# Nanobody design against a bacterial DUF433 domain-containing protein

Target, a bacterial DUF433 domain-containing protein: MSDNDLLSRISIDPNICFGKPCIRGHRIWVSLILDYLAGGTTIEEVLEAYPSIEREDVLACIAYGAEMVRDVFVELPLTKKKEASA

Starting nanobody, numbered sequentially along the chain: QVQLVESGGGLVQAGGSLRLSCAASGSISNIIRMGWYRQAPGKERELVAAILFYGSTDYADSVKGRFTISRDNAKNTVYLQMNSLKPEDTAVYYCNFIAEGRIGGRLRLVSYWGKGTPVTVSS

Backbone model:
Amino acid sequence: MSDNDLLSRISIDPNICFGKPCIRGHRIWVSLILDYLAGGTTIEEVLEAYPSIEREDVLACIAYGAEMVRDVFVELPLTKKKEASA
Amino acid sequence: QVQLVESGGGLVQAGGSLRLSCAASGSISNIIRMGWYRQAPGKERELVAAILFYGSTDYADSVKGRFTISRDNAKNTVYLQMNSLKPEDTAVYYCNFIAEGRIGGRLRLVSYWGKGTPVTVSS
């Protein structure tokens, strides 16, 4: 599955999950899933606790985390106020 | 060390009823899911019923309409009401809780299992 297919499983909507990244349609924060994994929870354990989501949804959380780290220094504040450039 | 303790199993005639209970021997906080599994001799363990913290339930097709899962959040106890029992319901029934916990300060899911309670349904 391509990274684009996985990332489409993540939503950012100010009216859902307080605007934080979530698994699309499930009101489950990406950060929560990543915290569980970092704490040693397996993907299979996550799927058992949250049976409405799929393995690809968990992989999407990982892919989102990787994407956030990849782009952080590209968006350094040295470029100043993107909205001001309109 | 938290242990889950099942009760209410036993021998019953087909068409009868049993009510299983499961409670923890200690404190478990932040329970996400409570459930019942069963395993007949020579078969794989299967999910029977589960109930999520907010009340959503899920049942195996073979028990829908006959079994009802319920919970008492104040006592951290889960119940399985088993009606219209059939010989094919004969199995050891296991209680399972999934909760959030911290191990070494890190958030994770922790699964707790009971030792099982045998249920025998005679024809």
């Amino acid at each position: 599955m391509s990274d684009n297919d996985l990332l489409s499983r993540i939503s950012i909507d100010p009216n859902i999950c307080f605007g934080k990244p979530c698994i699309r349609g499930h009101r489950i924060w990406v950060s929560l899933i990543l915290d569980y994994l970092a704490g040693g929870t397996t993907i299979e354990e996550v799927l058992e606790a949250y049976p409405s989501i799929e393995r690809e949804d968990v992989l999407a959380c990982i892919a989102y985390g990787a994407e956030m780290v990849r782009d952080v220094f590209v968006e350094l504040p040295l470029t100043k106020k993107k909205e001001a450039s309109a | 060390q938290v242990q889950l303790v099942e009760s209410g199993g036993g021998l019953v005639q087909a068409g009868g009823s049993l009510r299983l209970s499961c409670a923890a021997s200690g404190s478990i906080s932040n329970i996400i899911r409570m459930g019942w599994y069963r395993q007949a001799p020579g078969k794989e363990r299967e999910l029977v019923a589960a109930i999520l913290f907010y009340g959503s339930t899920d049942y195996a097709d073979s028990v829908k309409g006959r079994f009802t899962i319920s919970r008492d959040n104040a006592k951290n106890t889960v119940y399985l009401q088993m009606n219209s029992l059939k010989p094919e319901d004969t199995a050891v029934y296991y209680c399972n809780f999934i909760a959030e916990g911290r191990i070494g300060g890190r958030l994770r899911l922790v699964s707790y299992w009971g030792k099982g309670t045998p249920v025998t349904v005679s024809s």

All structures and outcomes here were computed, and none has been tested experimentally.

Step 1. N30R was expected to make a stronger binder than the starting design, and this variant became the parent. In CDR1, the asparagine had made no steady contact, whereas arginine just reached the target's L32, Y36 and Y50. Its longer side chain may have helped cover this hydrophobic, aromatic patch, although the contact was light.

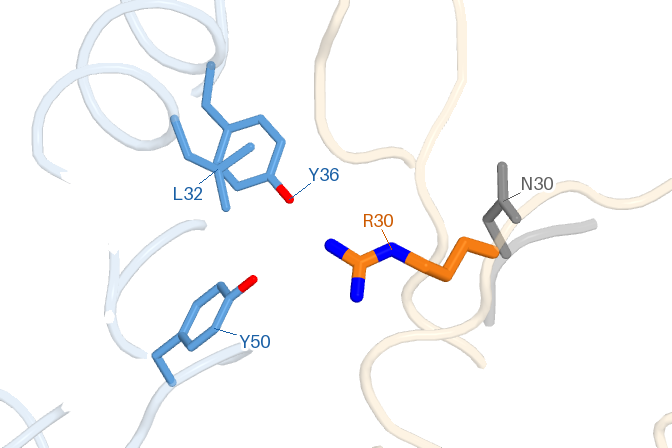
N30R beside target L32, Y36 and Y50, with the old side chain in gray, the new one in orange and target residues in blue. Throughout, dashed lines are the polar contacts of just the one model drawn; a bond that most other predictions lack is treated as absent in the text.

Step 2. M34Q/F53Y/A99M left the expected binding about the same, so the parent was kept. These positions, in CDR1, CDR2 and CDR3 respectively, made no steady contact with the target before or after, which fitted the lack of change.

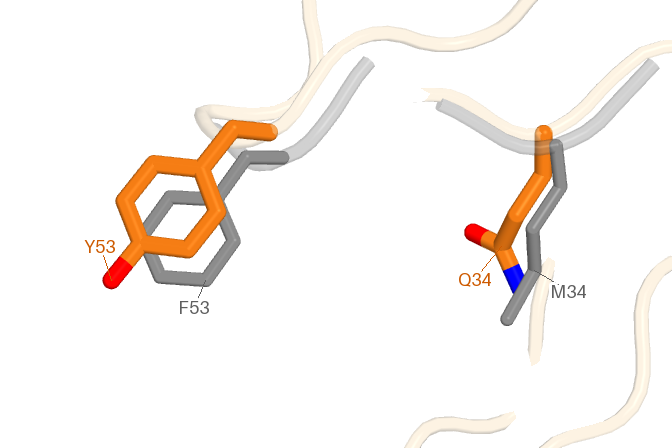
F53Y and M34Q, with no target residue near enough to draw.

Step 3. With L109S, the design was expected to be a far weaker binder, and it was dropped. The CDR3 leucine had packed against target Y36 and T41 and made a backbone hydrogen bond to T41. The serine variant could not be placed on the target with confidence. A small polar side chain probably could not replace that hydrophobic packing.

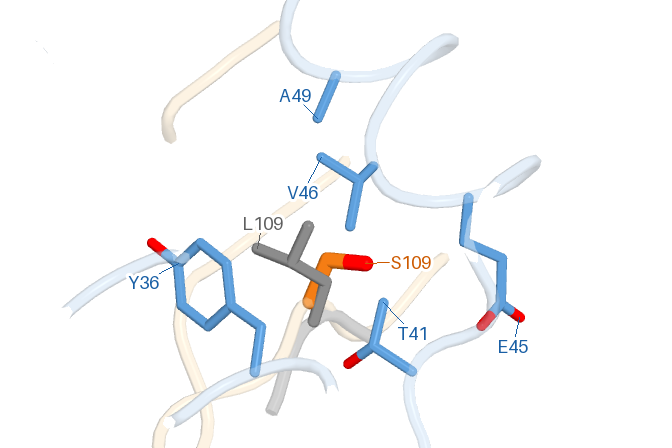
L109S laid onto the parent's pose, with target Y36, T41, E45, V46 and A49.

Step 4. L52A/F53Y/R102Y gave what was expected to be a stronger binder, and all three mutations were carried forward. Shortening L52 in CDR2 removed its contact with target P51, against which the binder's R33 now rested. Neither position 53 nor position 102, in CDR3, had a steady contact before or after. The alanine may have made room for R33, but no single mutation could be credited.

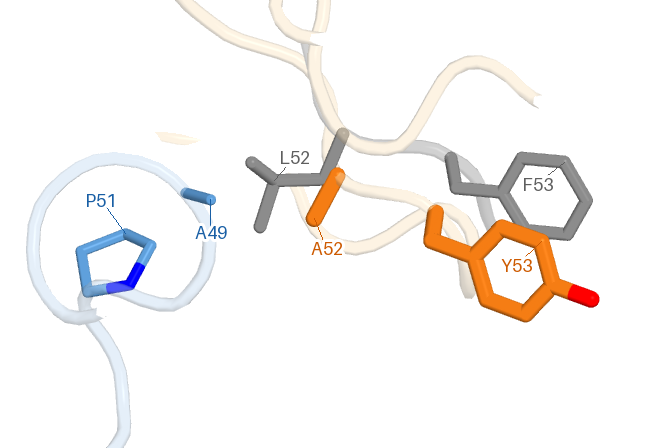
L52A and F53Y near target A49 and P51.

Step 5. R30K/R33Q/R108H was expected to bind far more weakly and was rejected. In the parent, R30 had grazed the patch around target Y36, and R33, also in CDR1, had lain against target A49 and P51. R108 in CDR3 had contacted target G39 and formed a salt bridge with target E45. The variant had no reliable pose. Losing arginine's reach and, at 33 and 108, its charge was a plausible cause, though the effects could not be separated.

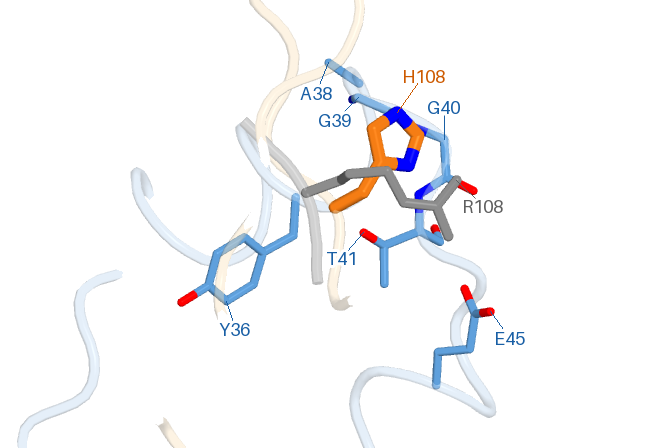
R108H laid onto the parent's pose, with target residues including G39, T41 and E45.

Step 6. I98V was expected to yield a weaker binder, so isoleucine stayed. This CDR3 residue had packed against target E48 and A49, while valine only brushed A49. Both are hydrophobic and branched, which suggested that isoleucine's extra carbon was needed to reach the target helix.

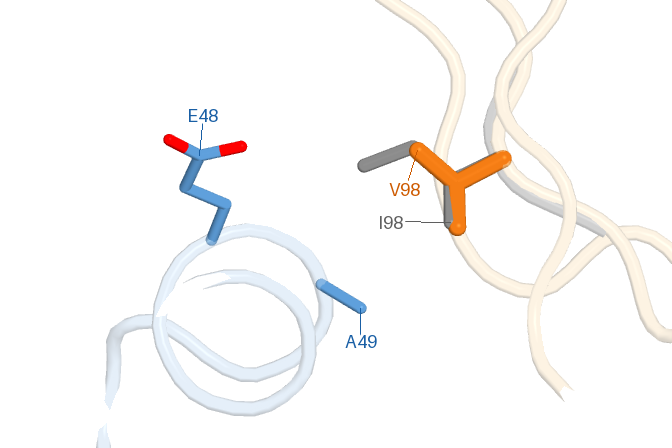
I98V facing target E48 and A49.

Step 7. For R108S, the expectation was a weaker binder, and the parent stood. Serine made a hydrogen bond to the backbone of target G39, but gave up arginine's packing there and its salt bridge with target E45. The new bond apparently did not compensate for a long, positively charged side chain.

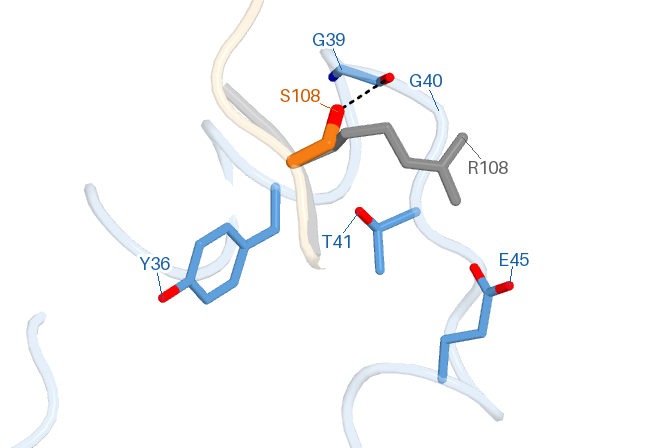
R108S with target Y36, G39, G40, T41 and E45.

Step 8. R30N/A52E/L109V was expected to be a weaker binder and was set aside. Returning to asparagine removed the light contacts of position 30, and E52, like the alanine, found no steady partner. V109 preserved the packing on target Y36 and T41 and the backbone hydrogen bond, while the binder's R108 gained contact with T41. Valine thus seemed better tolerated than serine. Undoing step 1 could explain the decline, though the other mutations may have contributed.

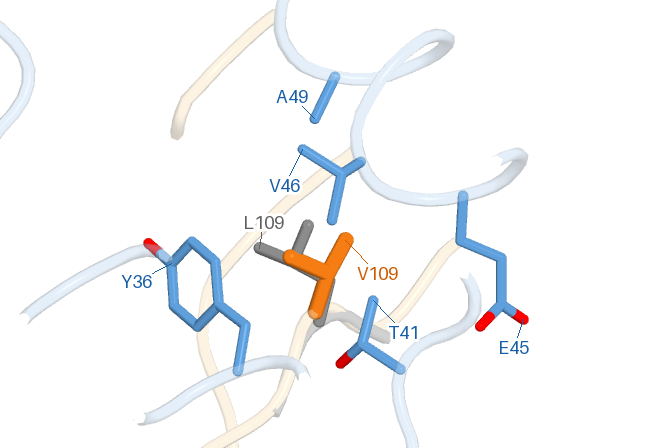
L109V among target Y36, T41, E45, V46 and A49.

Step 9. L109R led to a design expected to bind far more weakly, and leucine was retained. No dependable pose emerged to show what replaced its packing against target Y36 and T41. Together with the serine and valine variants, this suggested that the site favored a compact hydrophobic side chain over a small polar or long charged one.

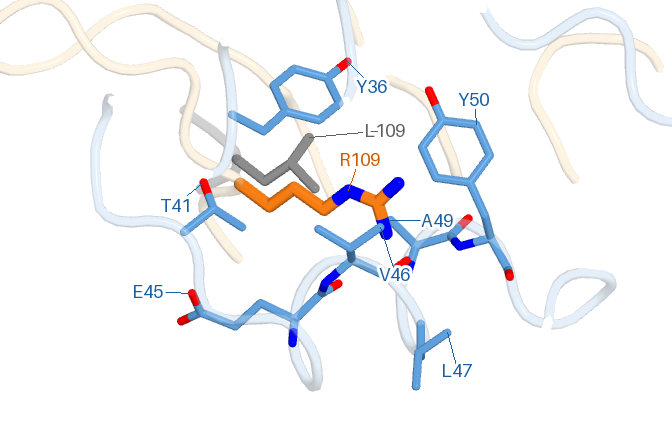
L109R laid onto the parent's pose, with target residues including Y36, T41 and V46.

Step 10. With R30N/G101E/Y102R, a weaker binder was expected, and none of the mutations was kept. Position 30 again lost its light touch on target L32, Y36 and Y50. CDR3 positions 101 and 102 had no steady contacts in either design, yet the salt bridge from binder R108 to target E45 disappeared. The new charges may have shifted the loop, but their effect could not be separated from that of R30N.

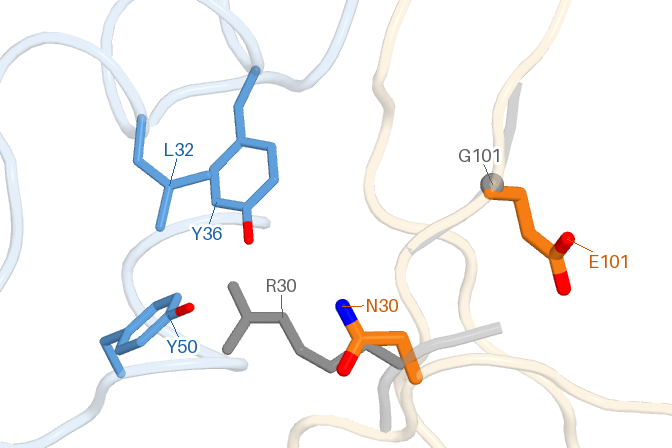
R30N and G101E, with target L32, Y36 and Y50.

Step 11. R30N/Y54F/I103G was expected to weaken binding, leaving the parent in place. The contacts of R30 were lost, and the binder's R108 no longer lay against target G39. Neither position 54 in CDR2 nor 103 in CDR3 steadily touched the target before or after. Glycine may have loosened CDR3, although the shared decline in steps 8, 10 and 11 pointed toward R30N.

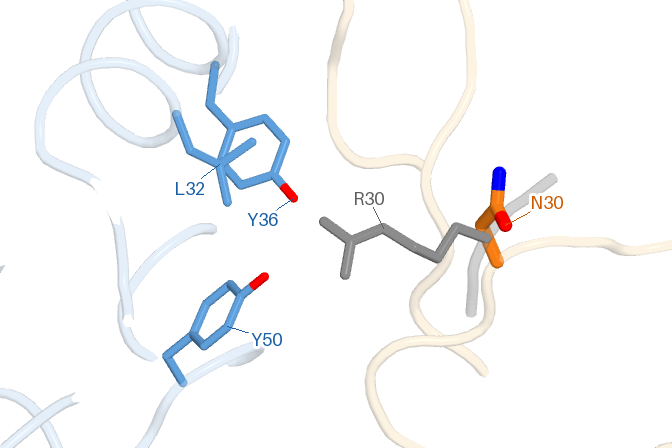
R30N next to target L32, Y36 and Y50.

Step 12. Y54F alone was expected to bind about as well as the parent and was not adopted. Phenylalanine gained packing against target R27, while the binder's R33 lost contact with target P51. The two changes may have offset each other, and the result made Y54F an unlikely cause of the decline in step 11.

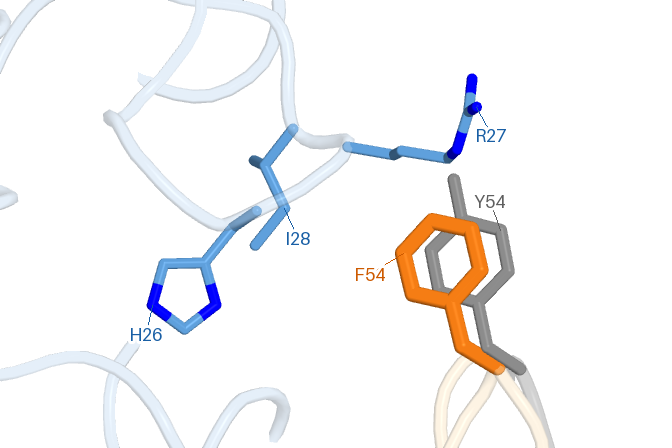
Y54F near target H26, R27 and I28.

Step 13. Y54D/G101A/R106L was expected to be a stronger binder and became the new parent. L106 in CDR3 rested on target G39 as the arginine had, and positions 54 and 101 remained without steady contacts. The visible gain was at the binder's Y53, carried since step 4, which now packed against target I28 and Y50. The mutations may have settled the loops so that its ring could reach these hydrophobic side chains, but which was responsible remained unknown.

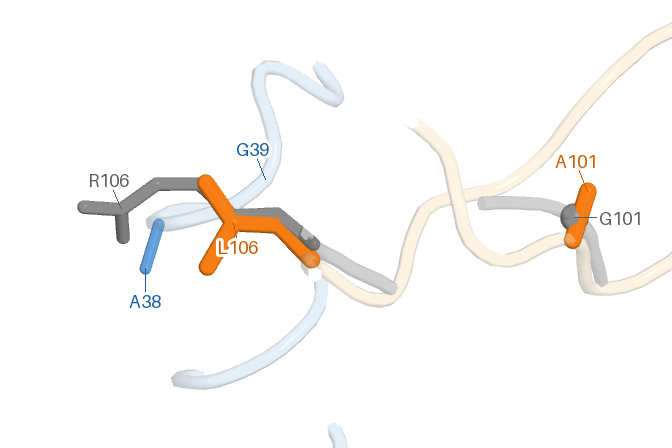
R106L and G101A, with target A38 and G39.

Step 14. E100F produced what was expected to be a far weaker binder, and it was discarded. The CDR3 glutamate had both packed against target Y36 and hydrogen bonded to it. With phenylalanine, the nanobody had no confident placement. The ring could not form that bond and may have been too bulky for the space beside the tyrosine.

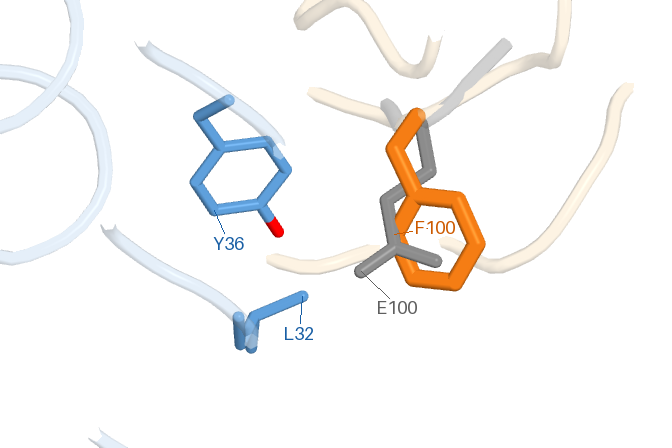
E100F laid onto the parent's pose, with target L32 and Y36.

Step 15. After R30G/Y53T/L106P, binding was expected to be much weaker, so the parent was retained. Proline touched target A38 as well as G39, but G30 lost the arginine's light contacts and T53 lost the packing on target I28 and Y50. Binder I32 also parted from target A49, and binder R108 lost its salt bridge to target E45. Smaller side chains and a proline-constrained CDR3 could both have contributed.

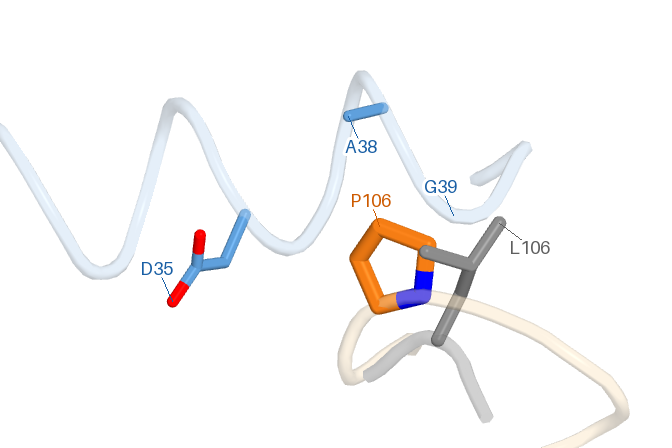
L106P beside target D35, A38 and G39.

Step 16. Y53N/D54N/R108F was expected to make a far weaker binder and was not carried forward. N53 lacked the tyrosine's contacts with target I28 and Y50, and position 54 still had no steady partner. F108 stayed against target G39 but could not form the salt bridge with target E45. The combined loss of aromatic packing and a charge pair was the likely cause.

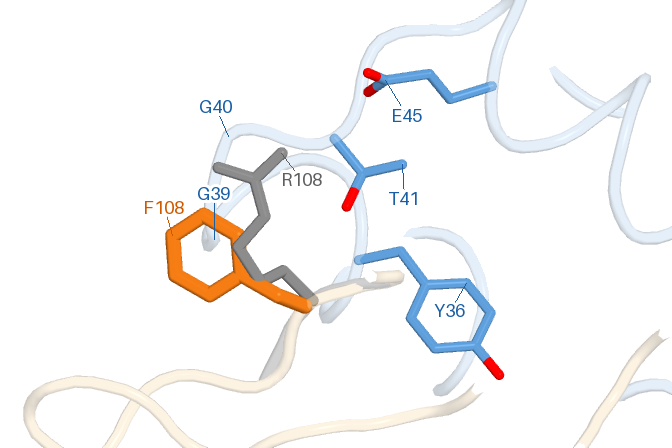
R108F with target Y36, G39, G40, T41 and E45.

Step 17. For L107W, a far weaker binder was expected, and the parent was kept. The CDR3 leucine had packed against target Y36. Tryptophan held that contact, reached target L32 and made a backbone hydrogen bond to target D35, while the binder's framework Y37 gained a hydrogen bond to target E48. However, binder L106 moved from target G39 to D35 and A38, and the salt bridge between binder R108 and target E45 broke. The large ring apparently displaced the loop at a cost that the added contacts did not repay.

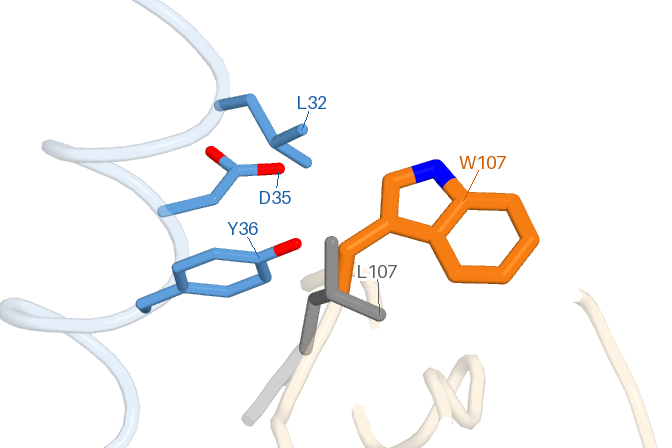
L107W near target L32, D35 and Y36.

The best design came from step 13 and carried N30R/L52A/F53Y/Y54D/G101A/R102Y/R106L. It was expected to be a far stronger binder than the starting nanobody, and its interface was predicted with confidence.

Final sequence: QVQLVESGGGLVQAGGSLRLSCAASGSISRIIRMGWYRQAPGKERELVAAIAYDGSTDYADSVKGRFTISRDNAKNTVYLQMNSLKPEDTAVYYCNFIAEAYIGGLLRLVSYWGKGTPVTVSS

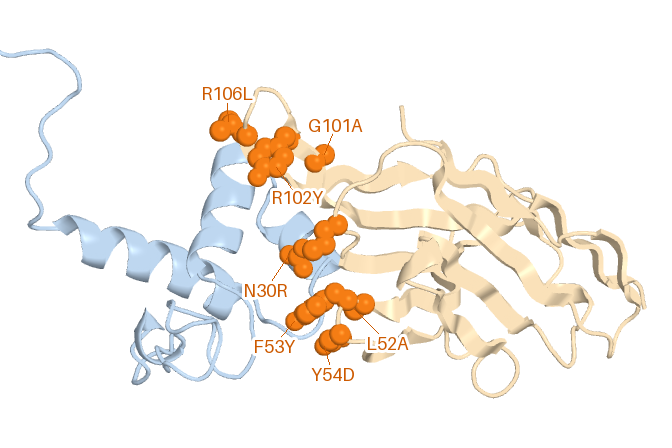
The final complex, with the target in pale blue, the binder in pale orange and side chains that differ from the start as orange spheres.

For this target, the predictions favored an interface carried mainly by CDR3. Single mutations supported hydrophobic leucine at 109 against target Y36 and T41, hydrogen-bonding glutamate at 100 and moderately sized leucine at 107 against target Y36, arginine at 108 to pair with target E45, and isoleucine at 98 to reach target E48 and A49. Arginine was also preferred at 30, despite its light contacts.

The evidence was less direct for an aromatic residue at 53 against target I28 and Y50, and for leucine at 106 on target G39. The binder's I32 and R33 completed the interface around target E48, A49 and Y50, but neither was tested alone.

The predictions disfavored polar or charged residues at 109, bulky rings at 100 or 107, a shorter side chain at 98, and changes that cost the salt bridge to target E45, even when they added contacts elsewhere.